# Fitting a nanobody to a plasmid stabilization protein

A surface that mixes hydrophobic side chains with carboxylates poses a chemical problem: a binder must cover the nonpolar parts without stripping water from charges that it cannot pair. Our target, a plasmid stabilization protein from Actinomycetes, presents such a surface across its helices and an adjoining strand. All structures and binding effects described here are computed predictions, not laboratory measurements.

Target sequence: MSYSVLFRHNAERDAERAQDWYSLHAPEQVDRFTDDLAATITSIRQSPYAFRVLRRDARRAALRIFPYLVWYRIHDELQVIEVLAVVHQRQEHERLQSHLD

Starting nanobody: QVQLVESGGGSVQAGGSLRLSCAASGNTKKIGSMGWFRQGPGKEREGVASIHRKLGAVYYTDSVKGRFTISQDNAKNTIYLQMNSLKPEDTAMYFCAGKSNPISFGFSEEDFDYWGRGTQVTVSS

Predicted complex (target, then binder):
Amino acid sequence: MSYSVLFRHNAERDAERAQDWYSLHAPEQVDRFTDDLAATITSIRQSPYAFRVLRRDARRAALRIFPYLVWYRIHDELQVIEVLAVVHQRQEHERLQSHLD
Amino acid sequence: QVQLVESGGGSVQAGGSLRLSCAASGNTKKIGSMGWFRQGPGKEREGVASIHRKLGAVYYTDSVKGRFTISQDNAKNTIYLQMNSLKPEDTAMYFCAGKSNPISFGFSEEDFDYWGRGTQVTVSS
Repeated sequence: MSYSVLFRHNAERDAERAQDWYSLHAPEQVDRFTDDLAATITSIRQSPYAFRVLRRDARRAALRIFPYLVWYRIHDELQVIEVLAVVHQRQEHERLQSHLD
Repeated sequence: QVQLVESGGGSVQAGGSLRLSCAASGNTKKIGSMGWFRQGPGKEREGVASIHRKLGAVYYTDSVKGRFTISQDNAKNTIYLQMNSLKPEDTAMYFCAGKSNPISFGFSEEDFDYWGRGTQVTVSS
């Protein structure tokens, strides 16, 4: 079985904010965004170590279509991928300090 | 139109195990997350566990962590709740529920749009 997935509270709010923005401004993109995020999570679950560590023990994967990045941590003993943040590429620096702690 | 049907309830002695199933049918592509709620005698309905079908994120209420495991078989549009080390306080009607919001986390009851009829779980001392 692949790793199970846990979203840190801030990452949950990140993803919900992105969805809410598309729901309001481009509702036809909501399903596409959700699918792109899900495909990215699936790639992480299938090959968790494929993306190198970039800060402390956090790794980063980019969505394929939408300009978002998924930051995550591997808890190998628990078989869990912890999603730390889901941030827009242009906002990454502003959000990292609070999300990776 | 979505229908959720629970099965696997029953009676068991404390320390035993049960496995609940919830099969979804109809327009199941509308369901983003599925989960389990329960209502014990004289109590309000509470969330037990949930899983986001596409993202795979899982959540548990504190009283069941380490004892209950939620899982899914997306080919069958079915979720499961494996309940181990059962206690008398786990006695409740267990409901399967689903929510349509594509990205919504946790298990606040008000967020769930679809509900099954429930299956009874009774744990005796």

Numbering runs sequentially along each chain and follows no antibody scheme. The target's Phe7, Ala15, Phe33, Leu37 and Ala38 supply nonpolar surface, while its Glu12, Glu16, Asp20 and Asp35 supply negative charge. The nanobody engages the site through its CDR2 and CDR3 loops. Each trial mutates the best nanobody so far, called the baseline, and is compared with it.

## Trial 1: Ala57Met/Ser104Glu

In CDR2, Ala57 rests against target Phe7, while Ser104 in CDR3 only grazes target Glu16. With both mutations, predicted affinity falls sharply. No reliable pose emerges. Crowding by methionine or repulsion between the glutamates could be responsible, but the pair does not separate them.

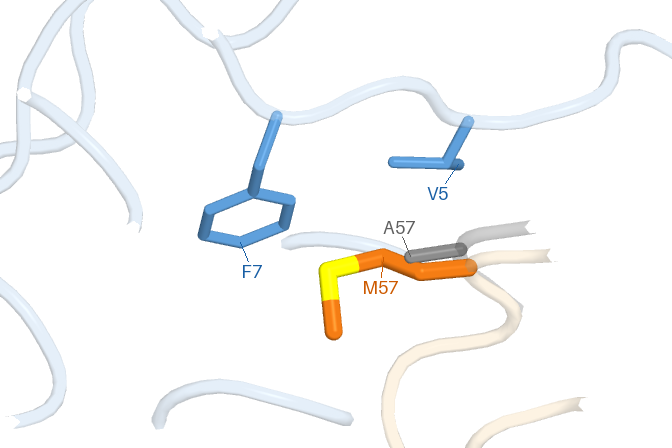
Ala57Met beside target Val5 and Phe7, with the old side chain gray, the new one orange and target residues blue. Dashes in these pictures mark polar contacts in a single prediction; only those that persist from model to model count as bonds in the text.

## Trial 2: Gly56Arg

Gly56 of CDR2 makes marginal contact with target Val5. Arginine leaves predicted affinity about the same and is not kept. It lies against target Val5 and Arg45, so the added packing may be offset by bringing two positive charges together.

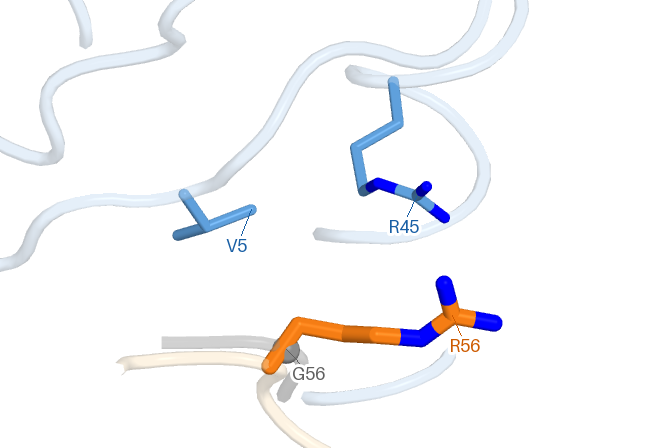
Gly56Arg with target Val5 and Arg45.

## Trial 3: Phe105Lys

Phe105 of CDR3 sits against target Phe7, Glu12, Ala15 and Glu16, and its backbone hydrogen-bonds to Glu16. Lysine is strongly disfavored by the calculation, which cannot place the nanobody with confidence. Despite the neighboring acids, a positive charge apparently cannot replace a broad nonpolar ring.

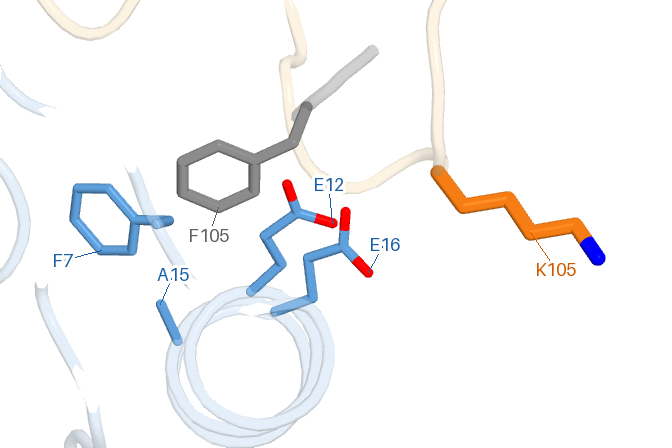
Phe105Lys, laid onto the baseline pose, with target Phe7, Glu12, Ala15 and Glu16.

## Trial 4: Leu55Met

Leu55 of CDR2 nestles among target Phe7, Leu37 and Ala38. Predicted affinity is essentially unchanged with methionine, so leucine stays. Methionine retains those partners and also reaches target Ile41, suggesting that a flexible hydrophobic chain of similar volume does an equivalent job.

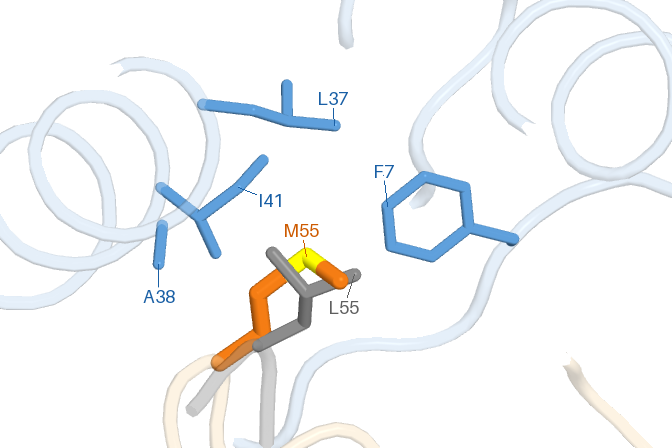
Leu55Met with target Phe7, Leu37, Ala38 and Ile41.

## Trial 5: Phe105Asn

A small neutral amide replaces the ring that contacts target Phe7, Glu12, Ala15 and Glu16. Predicted affinity is much lower, and no dependable binding geometry is found. Asparagine is probably too short and too polar to cover this patch.

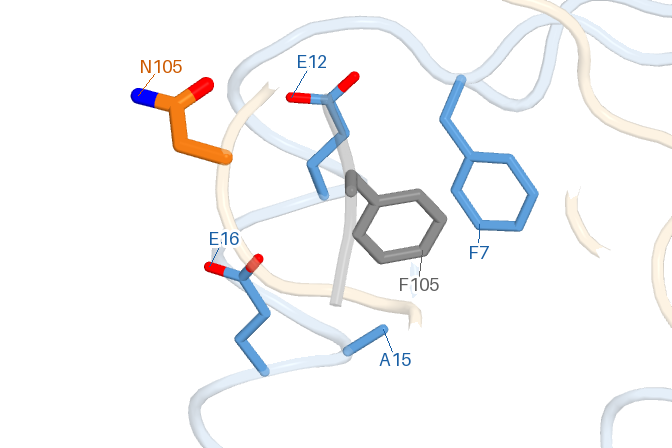
Phe105Asn, superimposed on the baseline pose, with target Phe7, Glu12, Ala15 and Glu16.

## Trial 6: Tyr59Lys/Phe105Val

Tyr59 of CDR2 leans on target Glu12 and hydrogen-bonds to it, while Phe105 spans the patch from target Phe7 to Glu16. The modelled interface deteriorates, and the pair is dropped.

Lys59 forms a salt bridge with target Glu12, but Val105 merely brushes Glu12 and Glu16. Binder Val58 gains contact with target Leu6, and binder Leu55 loses target Phe7. Lost ring packing plausibly outweighs the new salt bridge, although neither mutation is tested alone.

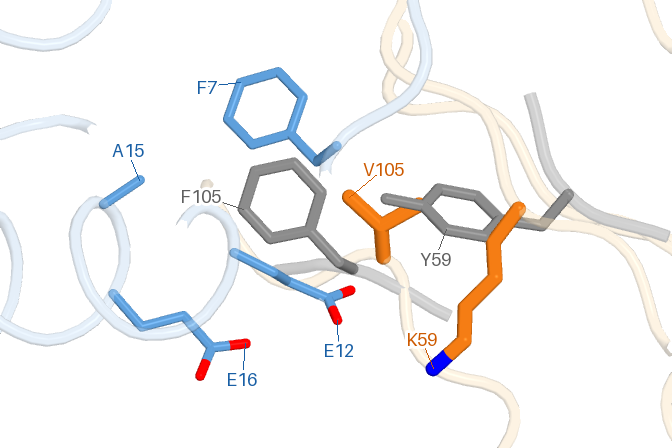
Tyr59Lys/Phe105Val with target Phe7, Glu12, Ala15 and Glu16.

## Trial 7: Leu55Asp

This mutation puts a carboxylate where leucine meets target Phe7, Leu37 and Ala38. Predicted affinity falls steeply, leaving no trustworthy pose. The likely cost is removing water from a charge that these nonpolar neighbors cannot stabilize.

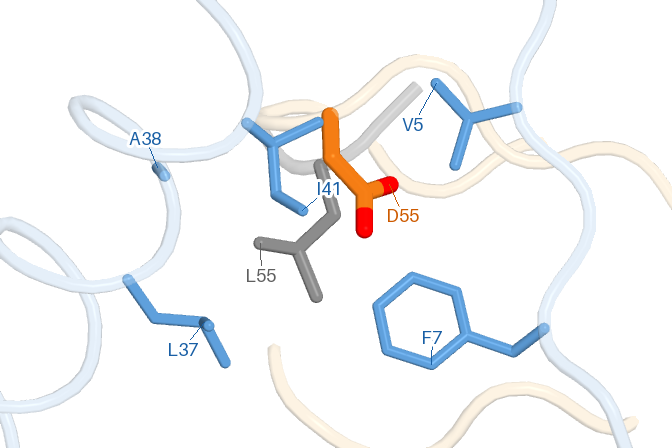
Leu55Asp, laid onto the baseline pose, with target Val5, Phe7, Leu37, Ala38 and Ile41.

## Trial 8: Phe105His

Histidine offers a different aromatic ring where phenylalanine touches target Phe7, Glu12, Ala15 and Glu16. The calculation heavily disfavors it, and the binding geometry becomes uncertain. Aromaticity alone seems insufficient when the ring is smaller and more polar.

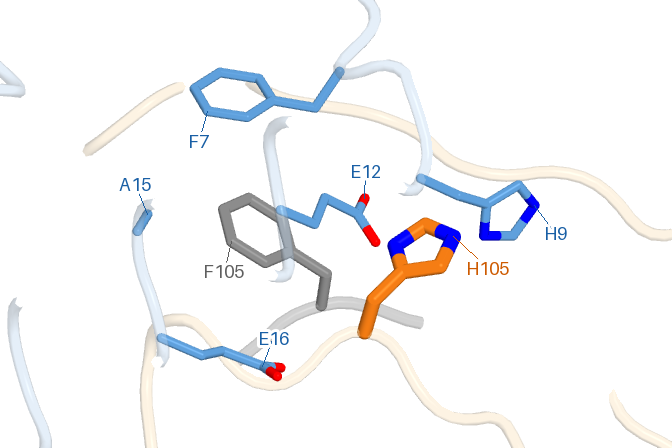
Phe105His with target Phe7, His9, Glu12, Ala15 and Glu16.

## Trial 9: Val58Ser/Asn101Arg

The baseline is still the starting design. Its Val58, in CDR2, shares a backbone-to-backbone hydrogen bond with target Val5, and Asn101, in CDR3, hydrogen-bonds to target Gln19. Predicted affinity rises with the two mutations, and both enter the baseline.

Arg101 forms a salt bridge with target Asp20, whereas Ser58 keeps only faint contact with target Val5. The charge pair is the more plausible source of the gain, but its contribution is not isolated.

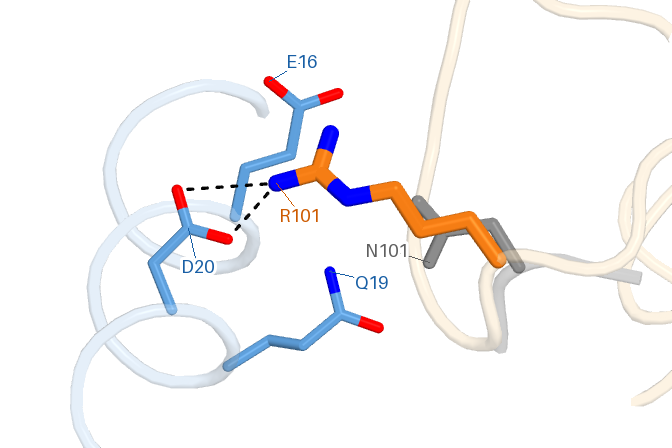
Asn101Arg with target Glu16, Gln19 and Asp20.

## Trial 10: Phe105Tyr

In the new baseline, Phe105 contacts target Phe7, Glu12 and Glu16, and tyrosine adds just a hydroxyl to it. Predicted affinity is far lower, with no convincing pose. The site may lack room or a suitable partner for that hydroxyl. Together with the earlier substitutions, this points to a close-fitting, fully nonpolar ring.

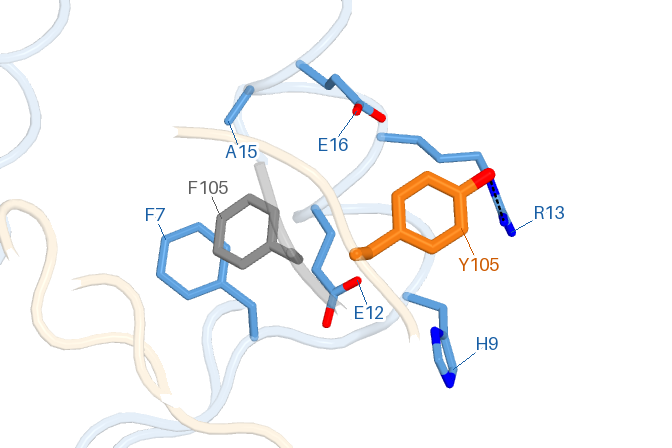
Phe105Tyr with target Phe7, His9, Glu12, Arg13, Ala15 and Glu16.

## Trial 11: Ala57Ile

A branched side chain replaces the methyl group that touches target Phe7. Predicted affinity holds roughly level, and alanine remains. Ile57 contacts target Val5 as well as Phe7, and binder Phe105 regains target Ala15, but binder Leu55 loses target Phe7. The extra bulk appears to redistribute packing without net benefit.

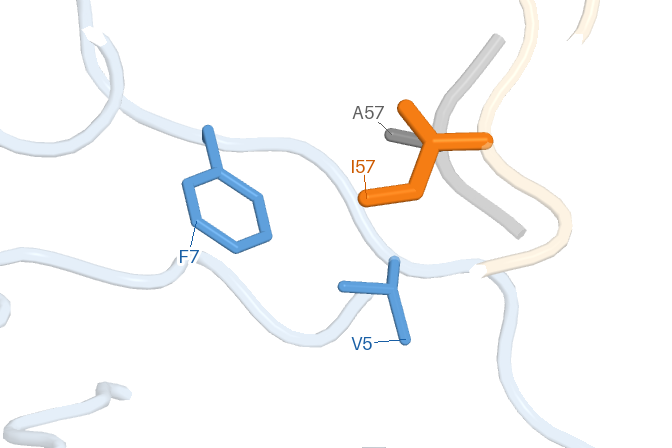
Ala57Ile with target Val5 and Phe7.

## Trial 12: Phe107Leu

Phe107 lies in CDR3 and has no persistent contact with the target. Leucine is favored by the calculation and is carried forward. It makes no lasting contact either, but binder Phe105 now reaches target Ala15.

An indirect adjustment of the loop is possible. However, the same contact appears in trial 11 without a gain, so it does not fully explain this result.

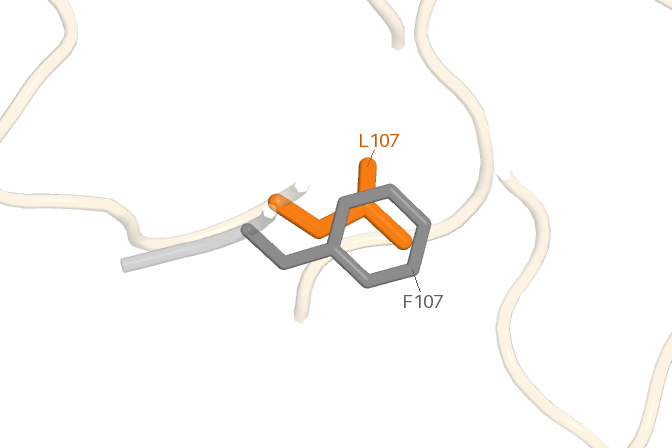
Phe107Leu, with no target residue close enough to be drawn.

## Trial 13: Ile103Val

Ile103 of CDR3 fits against target Ala15, Glu16, Gln19, Phe33 and Thr34, with a backbone hydrogen bond to Gln19. On shortening it to valine, the modelled interface deteriorates greatly.

Val103 keeps the hydrogen bond and every partner except target Phe33, and binder Pro102 picks up target Gln19. Isoleucine's extra carbon probably matters because it reaches that aromatic ring and fills space that valine leaves empty.

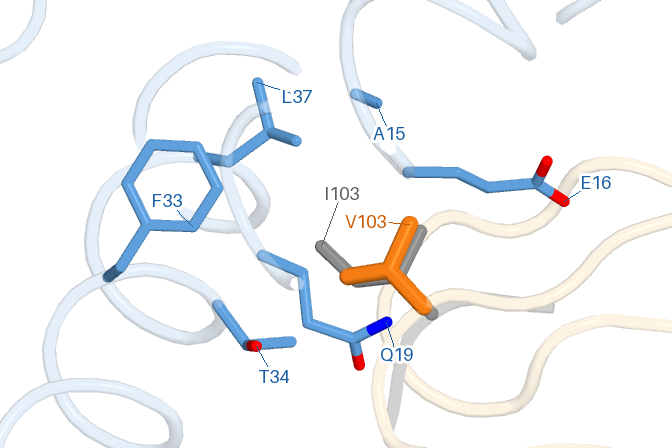
Ile103Val with target Ala15, Glu16, Gln19, Phe33, Thr34 and Leu37.

## Trial 14: Ser58Ile

Ser58, introduced in trial 9, only skims target Val5. With isoleucine, predicted affinity is higher, and the mutation joins the baseline. Ile58 touches that valine just as lightly, so the contacts do not explain the gain. One possibility is that a beta-branched residue steadies the local backbone.

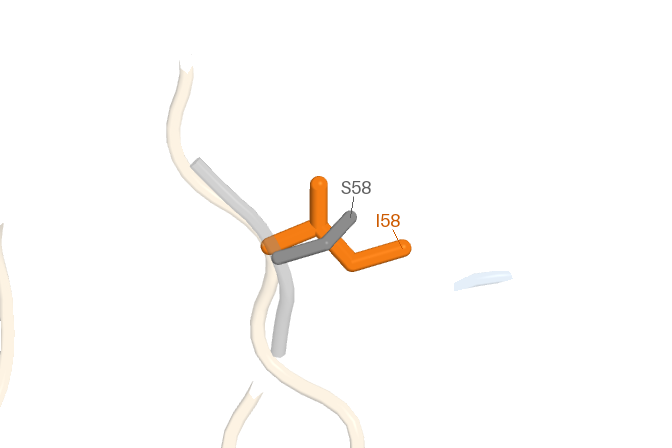
Ser58Ile, with no target residue near enough to show.

## Trial 15: Leu55Trp/Pro102Leu

Leu55 contacts target Phe7, Leu37 and Ala38, while Pro102 of CDR3 rests on target Val30 and Thr34. Together the mutations are strongly disfavored by the calculation.

Trp55 adds target Ile41. Leu102 trades target Val30 for Asp31 and forms a backbone hydrogen bond to target Gln19. Binder Lys54 and Arg101 also gain packing, while binder Ala57 loses target Phe7. New contacts need not mean a better fit: tryptophan may be too bulky, or removing proline may loosen CDR3, and this trial cannot distinguish the two.

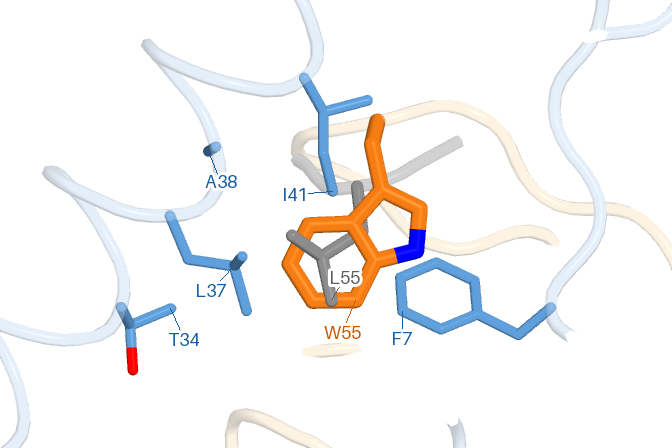
Leu55Trp with target Phe7, Thr34, Leu37, Ala38 and Ile41.

## Trial 16: Leu55Val

Valine shortens the side chain that lies among target Phe7, Leu37 and Ala38. Predicted affinity falls by a large margin, so leucine is retained. Val55 touches the same residues, but binder Phe105 loses its packing against target Ala15 and Glu16, while binder Ile103 gains contact with that glutamate. Perhaps the nanobody shifts to seat the shorter residue, disturbing CDR3.

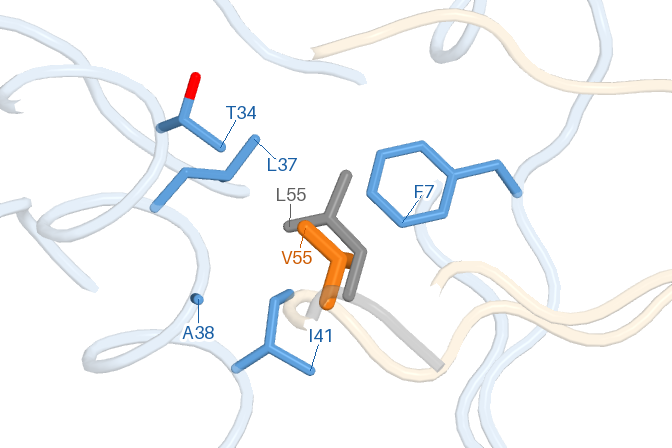
Leu55Val with target Phe7, Thr34, Leu37, Ala38 and Ile41.

## What this target asks of a binder

The best design overall comes from trial 14 and carries Val58Ile/Asn101Arg/Phe107Leu relative to the start. Its predicted affinity is far higher than that of the starting nanobody, and its interface is modelled with confidence.

Final nanobody: QVQLVESGGGSVQAGGSLRLSCAASGNTKKIGSMGWFRQGPGKEREGVASIHRKLGAIYYTDSVKGRFTISQDNAKNTIYLQMNSLKPEDTAMYFCAGKSRPISFGLSEEDFDYWGRGTQVTVSS

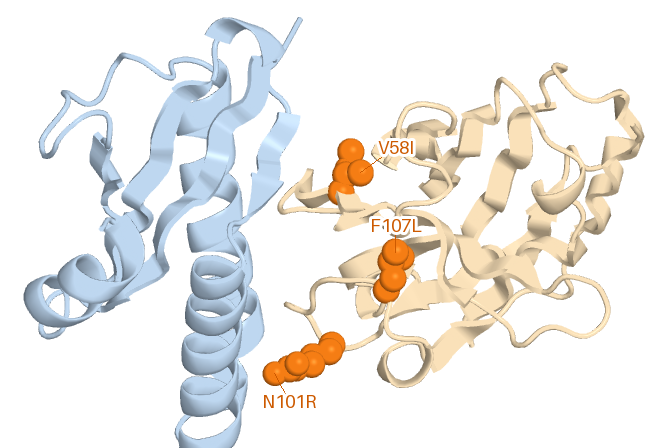
The whole final complex, with the target pale blue, the binder pale orange and side chains that differ from the start as orange spheres.

The predictions favor a closely fitted hydrophobic core. Binder position 105 calls for phenylalanine against target Phe7 and Ala15, and position 103 for isoleucine, long enough to reach target Phe33. Position 55 suits leucine or methionine against target Phe7, Leu37 and Ala38. Binder Ala57 and Pro102 extend the packing, and the CDR3 backbone hydrogen-bonds to target Glu16 and Gln19.

Around this core, the favored design gives the target's acids polar partners: binder Lys54 pairs with target Asp35, Arg101 with target Asp20, and Tyr59 with target Glu12. The predictions also prefer isoleucine to serine at binder position 58 and leucine to phenylalanine at 107, although these residues have little or no direct contact.

The changes to avoid, by these predictions, are putting charge or polarity into the core and shortening its side chains, even conservatively. Added bulk at positions 56 and 57 brings no predicted gain.